User: I have a nanobody and its target, a DUF5678 domain-containing protein from Chloroflexota, possibly just one domain of it.

Target: MVMQLAVNELTVAQLEHVAREKNTTPQRLAEQAIREFLRSEARRTMQREMNTFFQLHARLLEDYSGQYVAIHQGKLVDHDSDQLALYQRVDRRYRNTPVLIKQVLANPEEEYTFRSPTLEGAS

Starting nanobody: QVKLEESGGGLVQAGGSLRLSCAASGSTSRIFIMGWFRQAPGKEREFVADIVLKLDITYYADSVKGRFTIYRDNYKNTVYLQMNSLKPEDTAVYYCNALPGPGSPAYWGQGTQVTVSS

Structure prediction before any mutation:
């Protein structure tokens, strides 16, 4: 079902103006902005699950080093060495519910940032 | 600037599987969300799935939930879309999408064709 939202005339005019500058429609611009906002709110909400991961990390490293773990509502709820299999099970079991999935590595804060590849970096 | 390159599309029979890949290069450190949209002939482009980077929070359109899985490689600037139980209505050009943050312009790939025959 598509939800309709009432938006005041000034906001509509601003949306129309920006949409023209970006060669898009006001509807597409608004949908993108709402999507970005909701994703940002989900990220903030998941900080507690990340804190749980930090608290459990030493034990997770003993039992599941190199594996992927799923954390939900402060608990380890699943794990797998196969990343895709874990994602698929979590998506089926926890529909529309954010679940933290992290690989258990020696550095619990390790995050692989997106970088430009280099030929020297490949070896 | 960010460049997105899709791969993995092709022709497959209904019930089959494909895995799409989207490799990001360039100034990628600020990318917040990566995901997939698709466009069938004569239709509007529609959302398929996305993933919020760092915490790997995933979202799916209702039409693909349970059949498609988005995930990323921890060691690469690459996002994957595993597509299982494919149907003819999944036939479309699939576009990779990256968002650097709220208010910034989105980046789009050139698209990869997925064709599902009955």
């Amino acid at each position: 079902m598509v939800m309709q939202l009432a938006v005041n005339e000034l906001t509509v005019a601003q949306l129309e103006h920006v949409a023209r500058e970006k060669n898009t429609t006001p509807q597409r611009l608004a949908e993108q902005a709402i999507r970005e906002f909701l994703r940002s709110e989900a990220r903030r909400t998941m900080q507690r699950e990340m804190n749980t991961f930090f608290q459990l990390h030493a034990r997770l490293l003993e039992d599941y080093s190199g594996q992927y773990v799923a954390i939900h509502q402060g608990k380890l709820v699943d794990h797998d060495s196969d990343q895709l299999a874990l994602y698929q099970r979590v998506d089926r079991r926890y529909r529309n519910t954010p679940v933290l999935i992290k690989q258990v590595l020696a550095n619990p804060e390790e995050e692989y940032t997106f970088r430009s590849p280099t030929l020297e970096g490949a070896s | 600037q960010v460049k997105l390159e899709e791969s993995g599309g092709g022709l497959v029979q209904a019930g089959g599987s494909l895995r799409l890949s989207c490799a990001a290069s360039g100034s990628t450190s600020r990318i917040f969300i990566m995901g997939w949209f698709r466009q069938a002939p004569g239709k509007e482009r529609e959302f398929v799935a996305d993933i919020v980077l760092k915490l790997d929070i995933t979202y799916y359109a209702d039409s693909v939930k349970g059949r498609f899985t988005i995930y990323r490689d921890n060691y690469k600037n690459t996002v994957y879309l595993q597509m299982n139980s494919l149907k003819p209505e999944d036939t479309a050009v699939y576009y990779c999408n990256a968002l650097p943050g709220p208010g910034s312009p989105a980046y789009w790939g050139q698209g990869t064709q997925v064709t599902v025959s009955s």

How does the starting design sit on the target?

Advisor: It has no reliably predicted position, so no contacts can be assigned yet. Every structure and outcome here is computed, with nothing measured in a lab. Residues are numbered sequentially along each chain, not by an antibody scheme, and the starting design is the running best until something beats it.

User: The first round is I57M, in the binder's CDR2. Real talk, is it bad news for predicted binding?

Advisor: Yes, predicted binding suffers. Methionine trades a branched hydrophobic side chain for a flexible one, but neither version docks convincingly, so contacts cannot explain the drop.

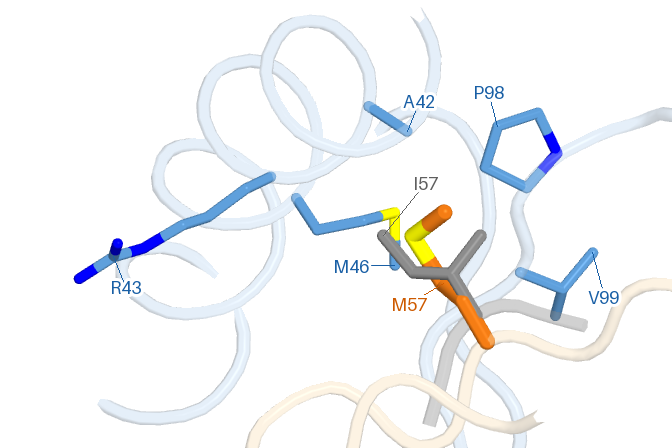
I57M near target Ala42, Arg43, Met46, Pro98 and Val99, with the old side chain gray, the new one orange and target residues blue. These views use one predicted model apiece and draw its polar contacts as dashes; the description keeps to bonds found in a majority of the models.

User: Is V52A, also in CDR2, a neutral change as far as modelled binding goes?

Advisor: No, it's predicted to be detrimental. Alanine offers less hydrophobic surface than valine, though without a settled pose no particular contact can be blamed.

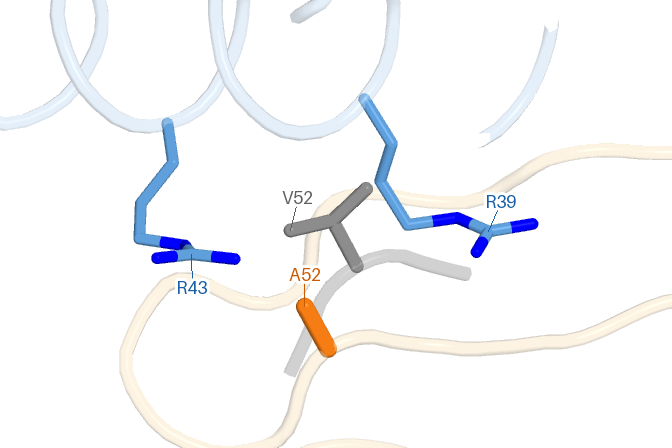
V52A near target Arg39 and Arg43.

User: Next come G26S in CDR1 and D50I in CDR2. Would you tag the prediction better, worse or tie?

Advisor: Worse. One substitution restricts a flexible backbone and the other removes a negative charge. The placement stays uncertain, and their effects cannot be separated.

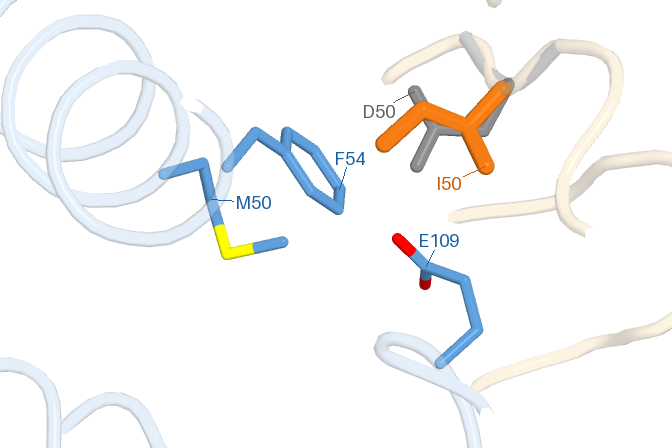
D50I with target Met50, Phe54 and Glu109, the old binder laid onto the new pose.

User: Is predicted binding enhanced by T28G in CDR1 together with D50E?

Advisor: No, diminished. Binder position 28 loses its side chain, while position 50 keeps its charge on a longer one. There is still no dependable interface to explain why.

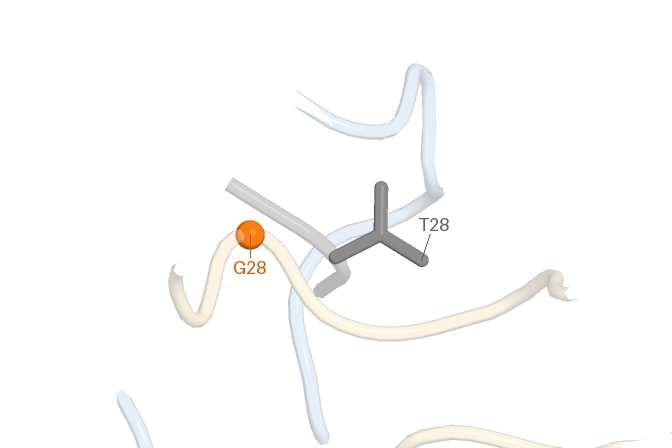
T28G, the old binder laid onto the new pose, with no target residue close enough to draw.

User: Do S29R in CDR1 and I51N in CDR2 strengthen or weaken the modelled complex?

Advisor: They weaken it. Arginine adds a positive charge and asparagine replaces a hydrophobic side chain, but no clear docking emerges. The starting design remains the running best.

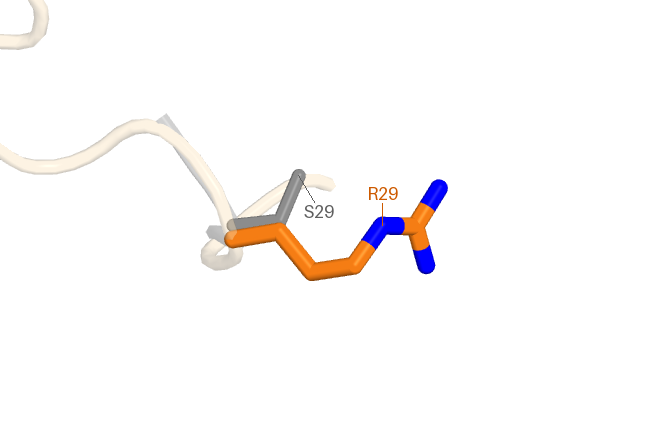
S29R, the old binder laid onto the new pose, with no target residue within drawing range.

User: Now K54G and L55F, neighbours in CDR2. Real talk, is this bad news for predicted binding?

Advisor: No, good news: predicted binding rises, and a definite pose appears. Binder Phe55 rests against target Arg43, Met46, Met50 and Leu100, while Gly54 grazes target Tyr112. The ring plausibly suits that largely hydrophobic patch, and losing lysine may ease crowding or repulsion near Arg43. Neither substitution can claim the credit alone, and both enter the running best.

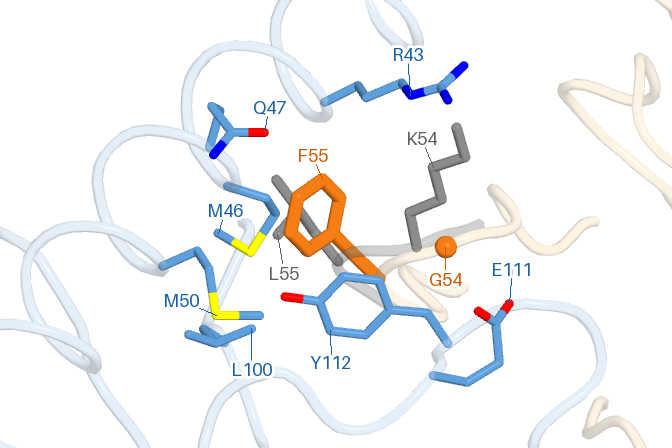
L55F and K54G with target Arg43, Met46, Gln47, Met50, Leu100, Glu111 and Tyr112.

User: Binder Ile33 in CDR1 leans on target Arg39, and Pro102 in CDR3 just brushes target Glu36. Is I33Q with P102I neutral for modelled binding?

Advisor: No, it's predicted to be highly detrimental, and the pose becomes uncertain. Glutamine may cover the hydrocarbon stem of Arg39 less well, or removing proline may loosen CDR3.

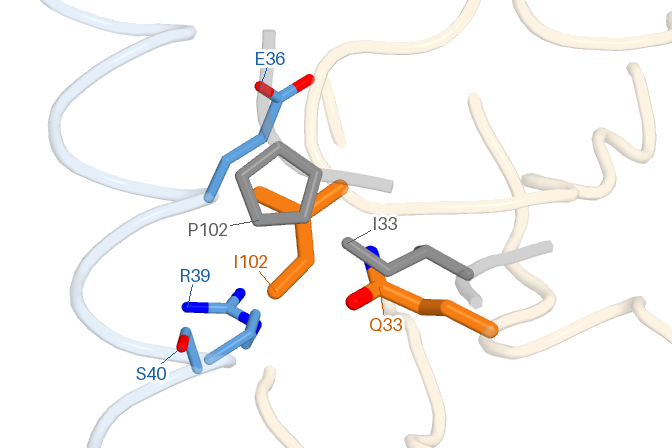
I33Q and P102I with target Glu36, Arg39 and Ser40.

User: Binder Asp50 packs against target Arg39 and forms a salt bridge with it, while Gly54 skims target Tyr112. Is D50E with G54R predicted better, worse or a tie?

Advisor: Far worse, with no trustworthy pose. Glutamate keeps the charge, but its extra carbon may misalign the salt bridge. Arginine could also bring unwelcome bulk and charge to an arginine-rich surface.

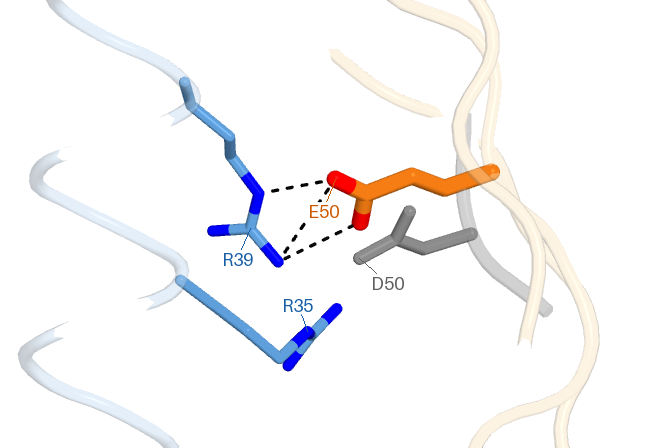
D50E with target Arg35 and Arg39.

User: Take G54R with F55L, changing the glycine beside target Tyr112 and the ring on the methionine patch. Is predicted binding enhanced?

Advisor: No, diminished, and the docking is unclear again. This nearly restores the starting loop, with a long positive residue followed by leucine, so it probably undoes the earlier gain.

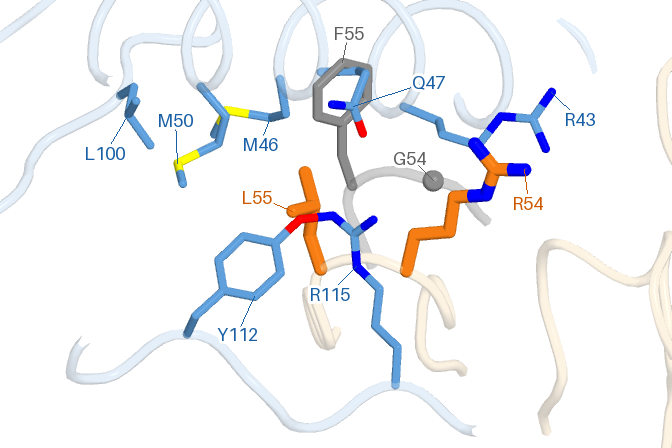
F55L and G54R with target Arg43, Met46, Gln47, Met50, Leu100, Tyr112 and Arg115.

User: Binder Ser29 has no consistent contact with the target. Does S29R alone strengthen or weaken the modelled complex?

Advisor: It does neither. Arg29 only grazes target Thr113 and Phe114, and binder Leu99 picks up packing against target Gln32. Position 29 seems too peripheral to matter much here, and the substitution is not carried forward.

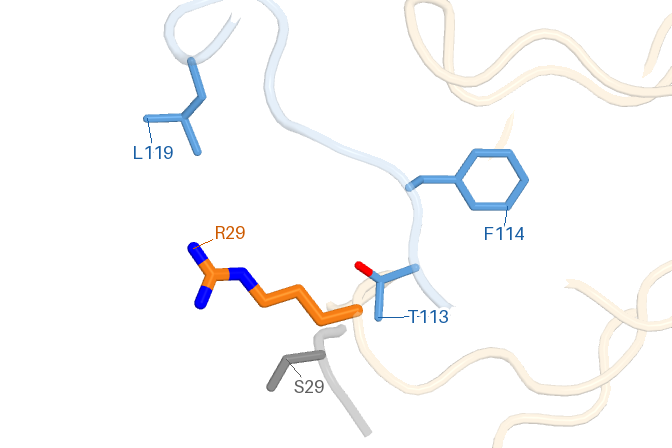
S29R with target Thr113, Phe114 and Leu119.

User: Binder Val52 sits against target Arg39 and Arg43, and Pro102 lightly meets target Glu36. Real talk, is V52N with P102A bad news for predicted binding?

Advisor: Yes, predicted binding suffers badly, and the binder loses its clear position. Valine may suit the arginine stems better than polar asparagine does, which would fit the earlier loss with alanine. The missing proline could equally be responsible.

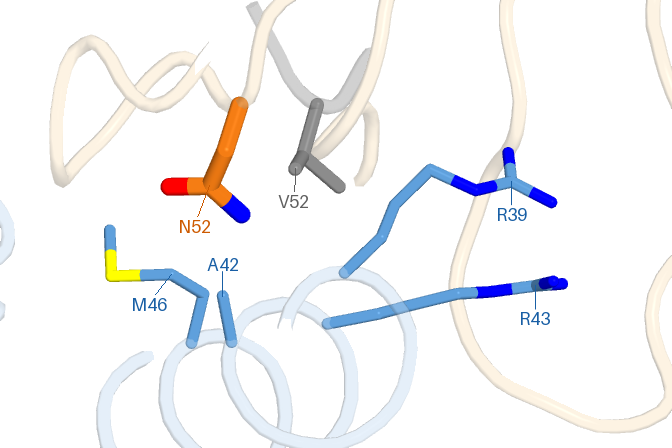
V52N with target Arg39, Ala42, Arg43 and Met46.

User: Binder Thr28 makes glancing contact with target Phe114, and Phe55 covers target Arg43, Met46, Met50 and Leu100. Is T28I with F55S neutral for modelled binding?

Advisor: No, it's predicted to be detrimental, leaving no reliable pose. Serine is probably too short to replace the ring's contacts, though T28I may contribute.

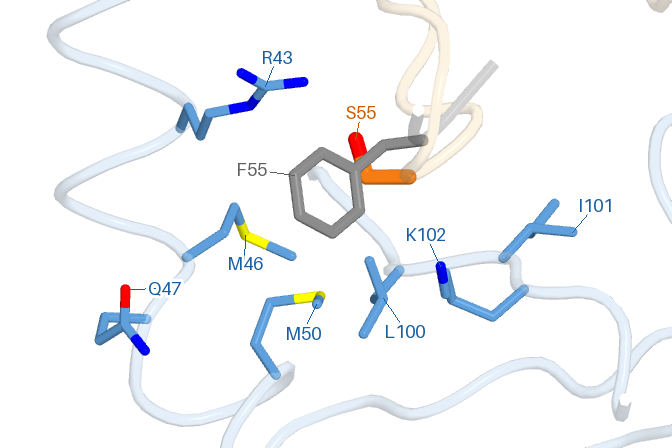
F55S with target Arg43, Met46, Gln47, Met50, Leu100, Ile101 and Lys102.

User: Next, I31E changes a CDR1 residue that brushes target Phe114, and F55N replaces that same binder ring. Which tag does the prediction get: better, worse or tie?

Advisor: Worse, and the placement is unresolved. Short, neutral asparagine may offer too little in exchange for the ring, and glutamate may be a poor neighbour for Phe114.

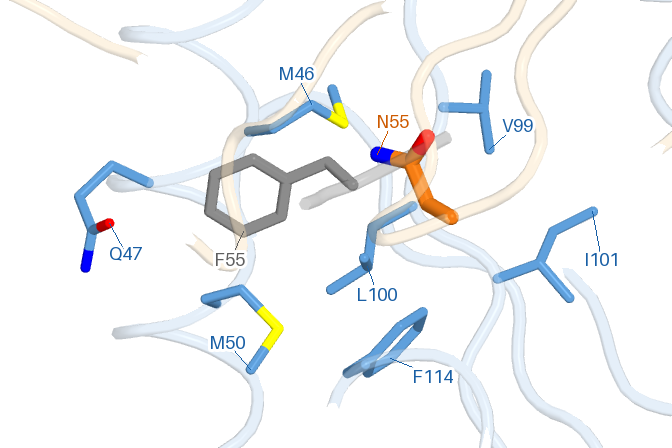
F55N with target Met46, Gln47, Met50, Val99, Leu100, Ile101 and Phe114.

User: Binder Ile57 nestles against target Ala42, Met46 and Pro98, with Gly54 still by target Tyr112. Is predicted binding enhanced by G54L with I57H?

Advisor: No, diminished, without a convincing pose. Histidine is flatter and more polar than that hydrophobic spot seems to favor, and leucine may hinder a backbone shape that glycine allows. The K54G, L55F design remains the running best.

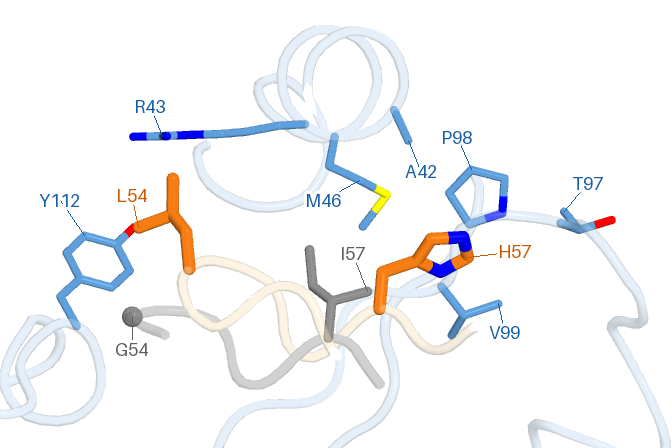
I57H and G54L with target Ala42, Arg43, Met46, Thr97, Pro98, Val99 and Tyr112.

User: In CDR2, Leu53 lies against target Phe114 and Asp56 only just reaches target Tyr87. Do L53I and D56G strengthen or weaken the modelled complex?

Advisor: They strengthen it greatly, and both join the running best. Ile53 keeps the Phe114 packing, and the Gly56 backbone hydrogen-bonds to Tyr87. Binder Phe55 gains a backbone-to-backbone hydrogen bond with Ile101 in a target strand, while binder Ile31 and Leu99 settle against target Phe114 and Gln32, respectively. Glycine may let the loop bend into register with that strand, but the substitutions are not tested separately.

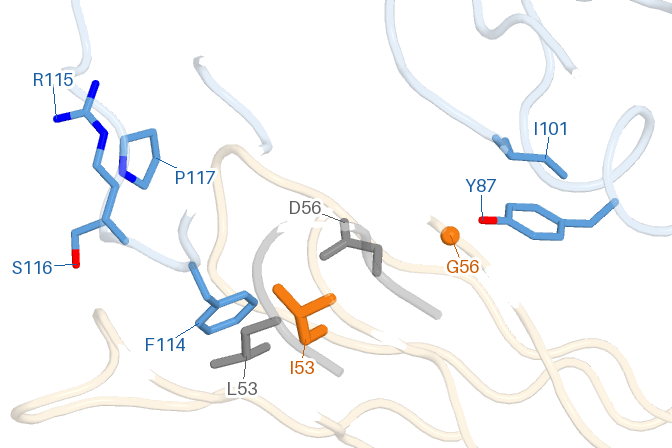
D56G and L53I with target Tyr87, Ile101, Phe114, Arg115, Ser116 and Pro117.

User: Binder Phe55 now packs against target Arg43, Met46, Gln47, Met50 and Leu100, besides its backbone bond to Ile101. Real talk, is F55E bad news for predicted binding?

Advisor: No, good news: predicted binding rises, making this the running best. Glu55 forms a salt bridge with Arg43 and keeps the Ile101 bond and the packing on Arg43, Met50 and Leu100. It gives up Met46 and Gln47, and binder Val52 loses its packing on Arg43. Binder Arg72 gains hydrogen bonds to target Gln83 and the Ile101 backbone.

Glutamate probably works because it combines enough length to pack with a complementary charge, which serine and asparagine lack. Those two, however, came with other substitutions and in the earlier loop.

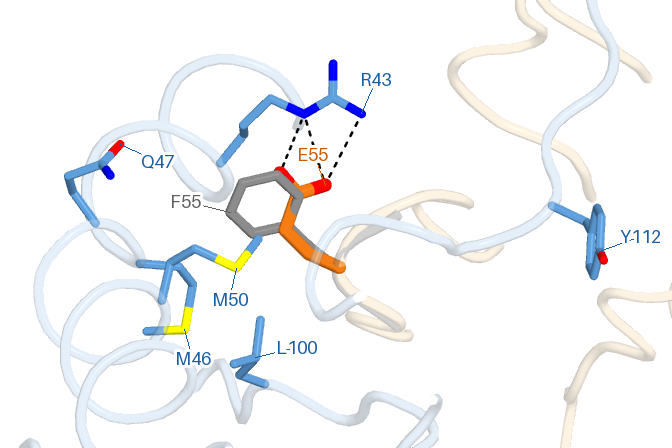
F55E with target Arg43, Met46, Gln47, Met50, Leu100 and Tyr112.

User: Binder Gly54 now lightly contacts target Arg43, Lys102 and Glu111, and Glu55 holds that salt bridge. Is G54R with E55S neutral for modelled binding?

Advisor: No, it's predicted to be highly detrimental. Arg54 packs against and hydrogen-bonds to target Tyr112. Ser55 keeps the Ile101 bond and touches target Met46, but loses the salt bridge and the Arg43, Met50 and Leu100 packing.

Elsewhere, binder Thr28 and Asn77 hydrogen-bond to the target's Arg115 backbone and binder Asn74 meets target Thr113, while binder Leu99 leaves target Arg35. Binder Arg45 also moves away from the like charge of target Arg28. The gains apparently cannot offset the losses at position 55, though Arg54 may share the blame.

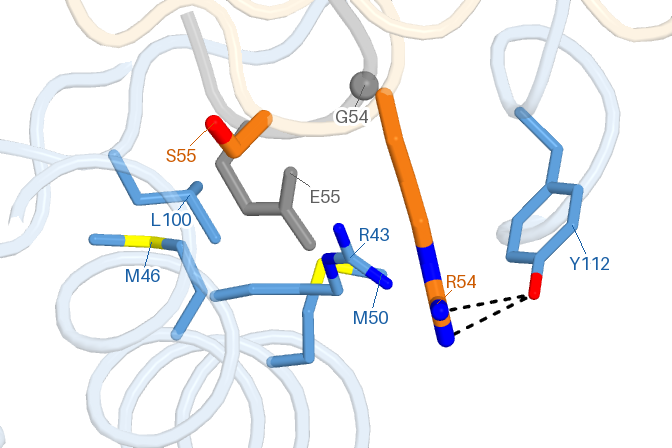
E55S and G54R with target Arg43, Met46, Met50, Leu100 and Tyr112.

User: Which design is best overall?

Advisor: The one from the F55E round, carrying L53I, K54G, L55E and D56G relative to the start. Its interface is confidently modelled, and its predicted binding is far better than the starting design's.

Best design: QVKLEESGGGLVQAGGSLRLSCAASGSTSRIFIMGWFRQAPGKEREFVADIVIGEGITYYADSVKGRFTIYRDNYKNTVYLQMNSLKPEDTAVYYCNALPGPGSPAYWGQGTQVTVSS

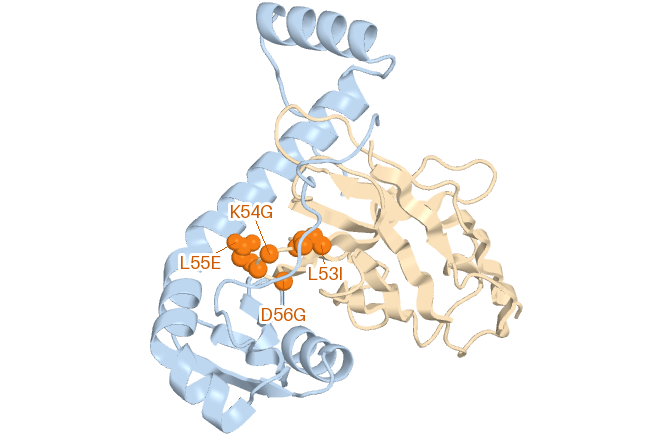
The whole final complex, with the target pale blue, the binder pale orange and side chains that differ from the start as orange spheres.

User: So what does this target want from a binder?

Advisor: The predictions favor acidic and hydrophobic side chains along the target's arginine-rich helix. Binder Asp50 pairs with target Arg35 and Arg39, and Glu55 with Arg43. Binder Phe32, Ile33, Phe37, Phe47, Val52 and Leu99 pack along that helix, and Ile57 covers target Ala42, Met46 and Pro98.

They also favor glycines at binder positions 54 and 56, in a loop whose backbone bonds to target Ile101 and Tyr87. Hydrophobic Ala24, Ile31 and Met34 on the binder meet target Phe114. The framework contributes too, although no round varies it: Thr69 and Tyr71 pack against target Leu84 and Tyr87, and Arg72 links target Gln83, Tyr87, Ile101 and Glu111.

The predictions argue against bulk at binder position 54, short neutral polar residues at 55, polar replacements at 31, 33, 52 and 57, and changing Asp50 or Pro102. Most of those warnings come from paired substitutions, so they are less certain than the modelled preference for glutamate over phenylalanine at 55.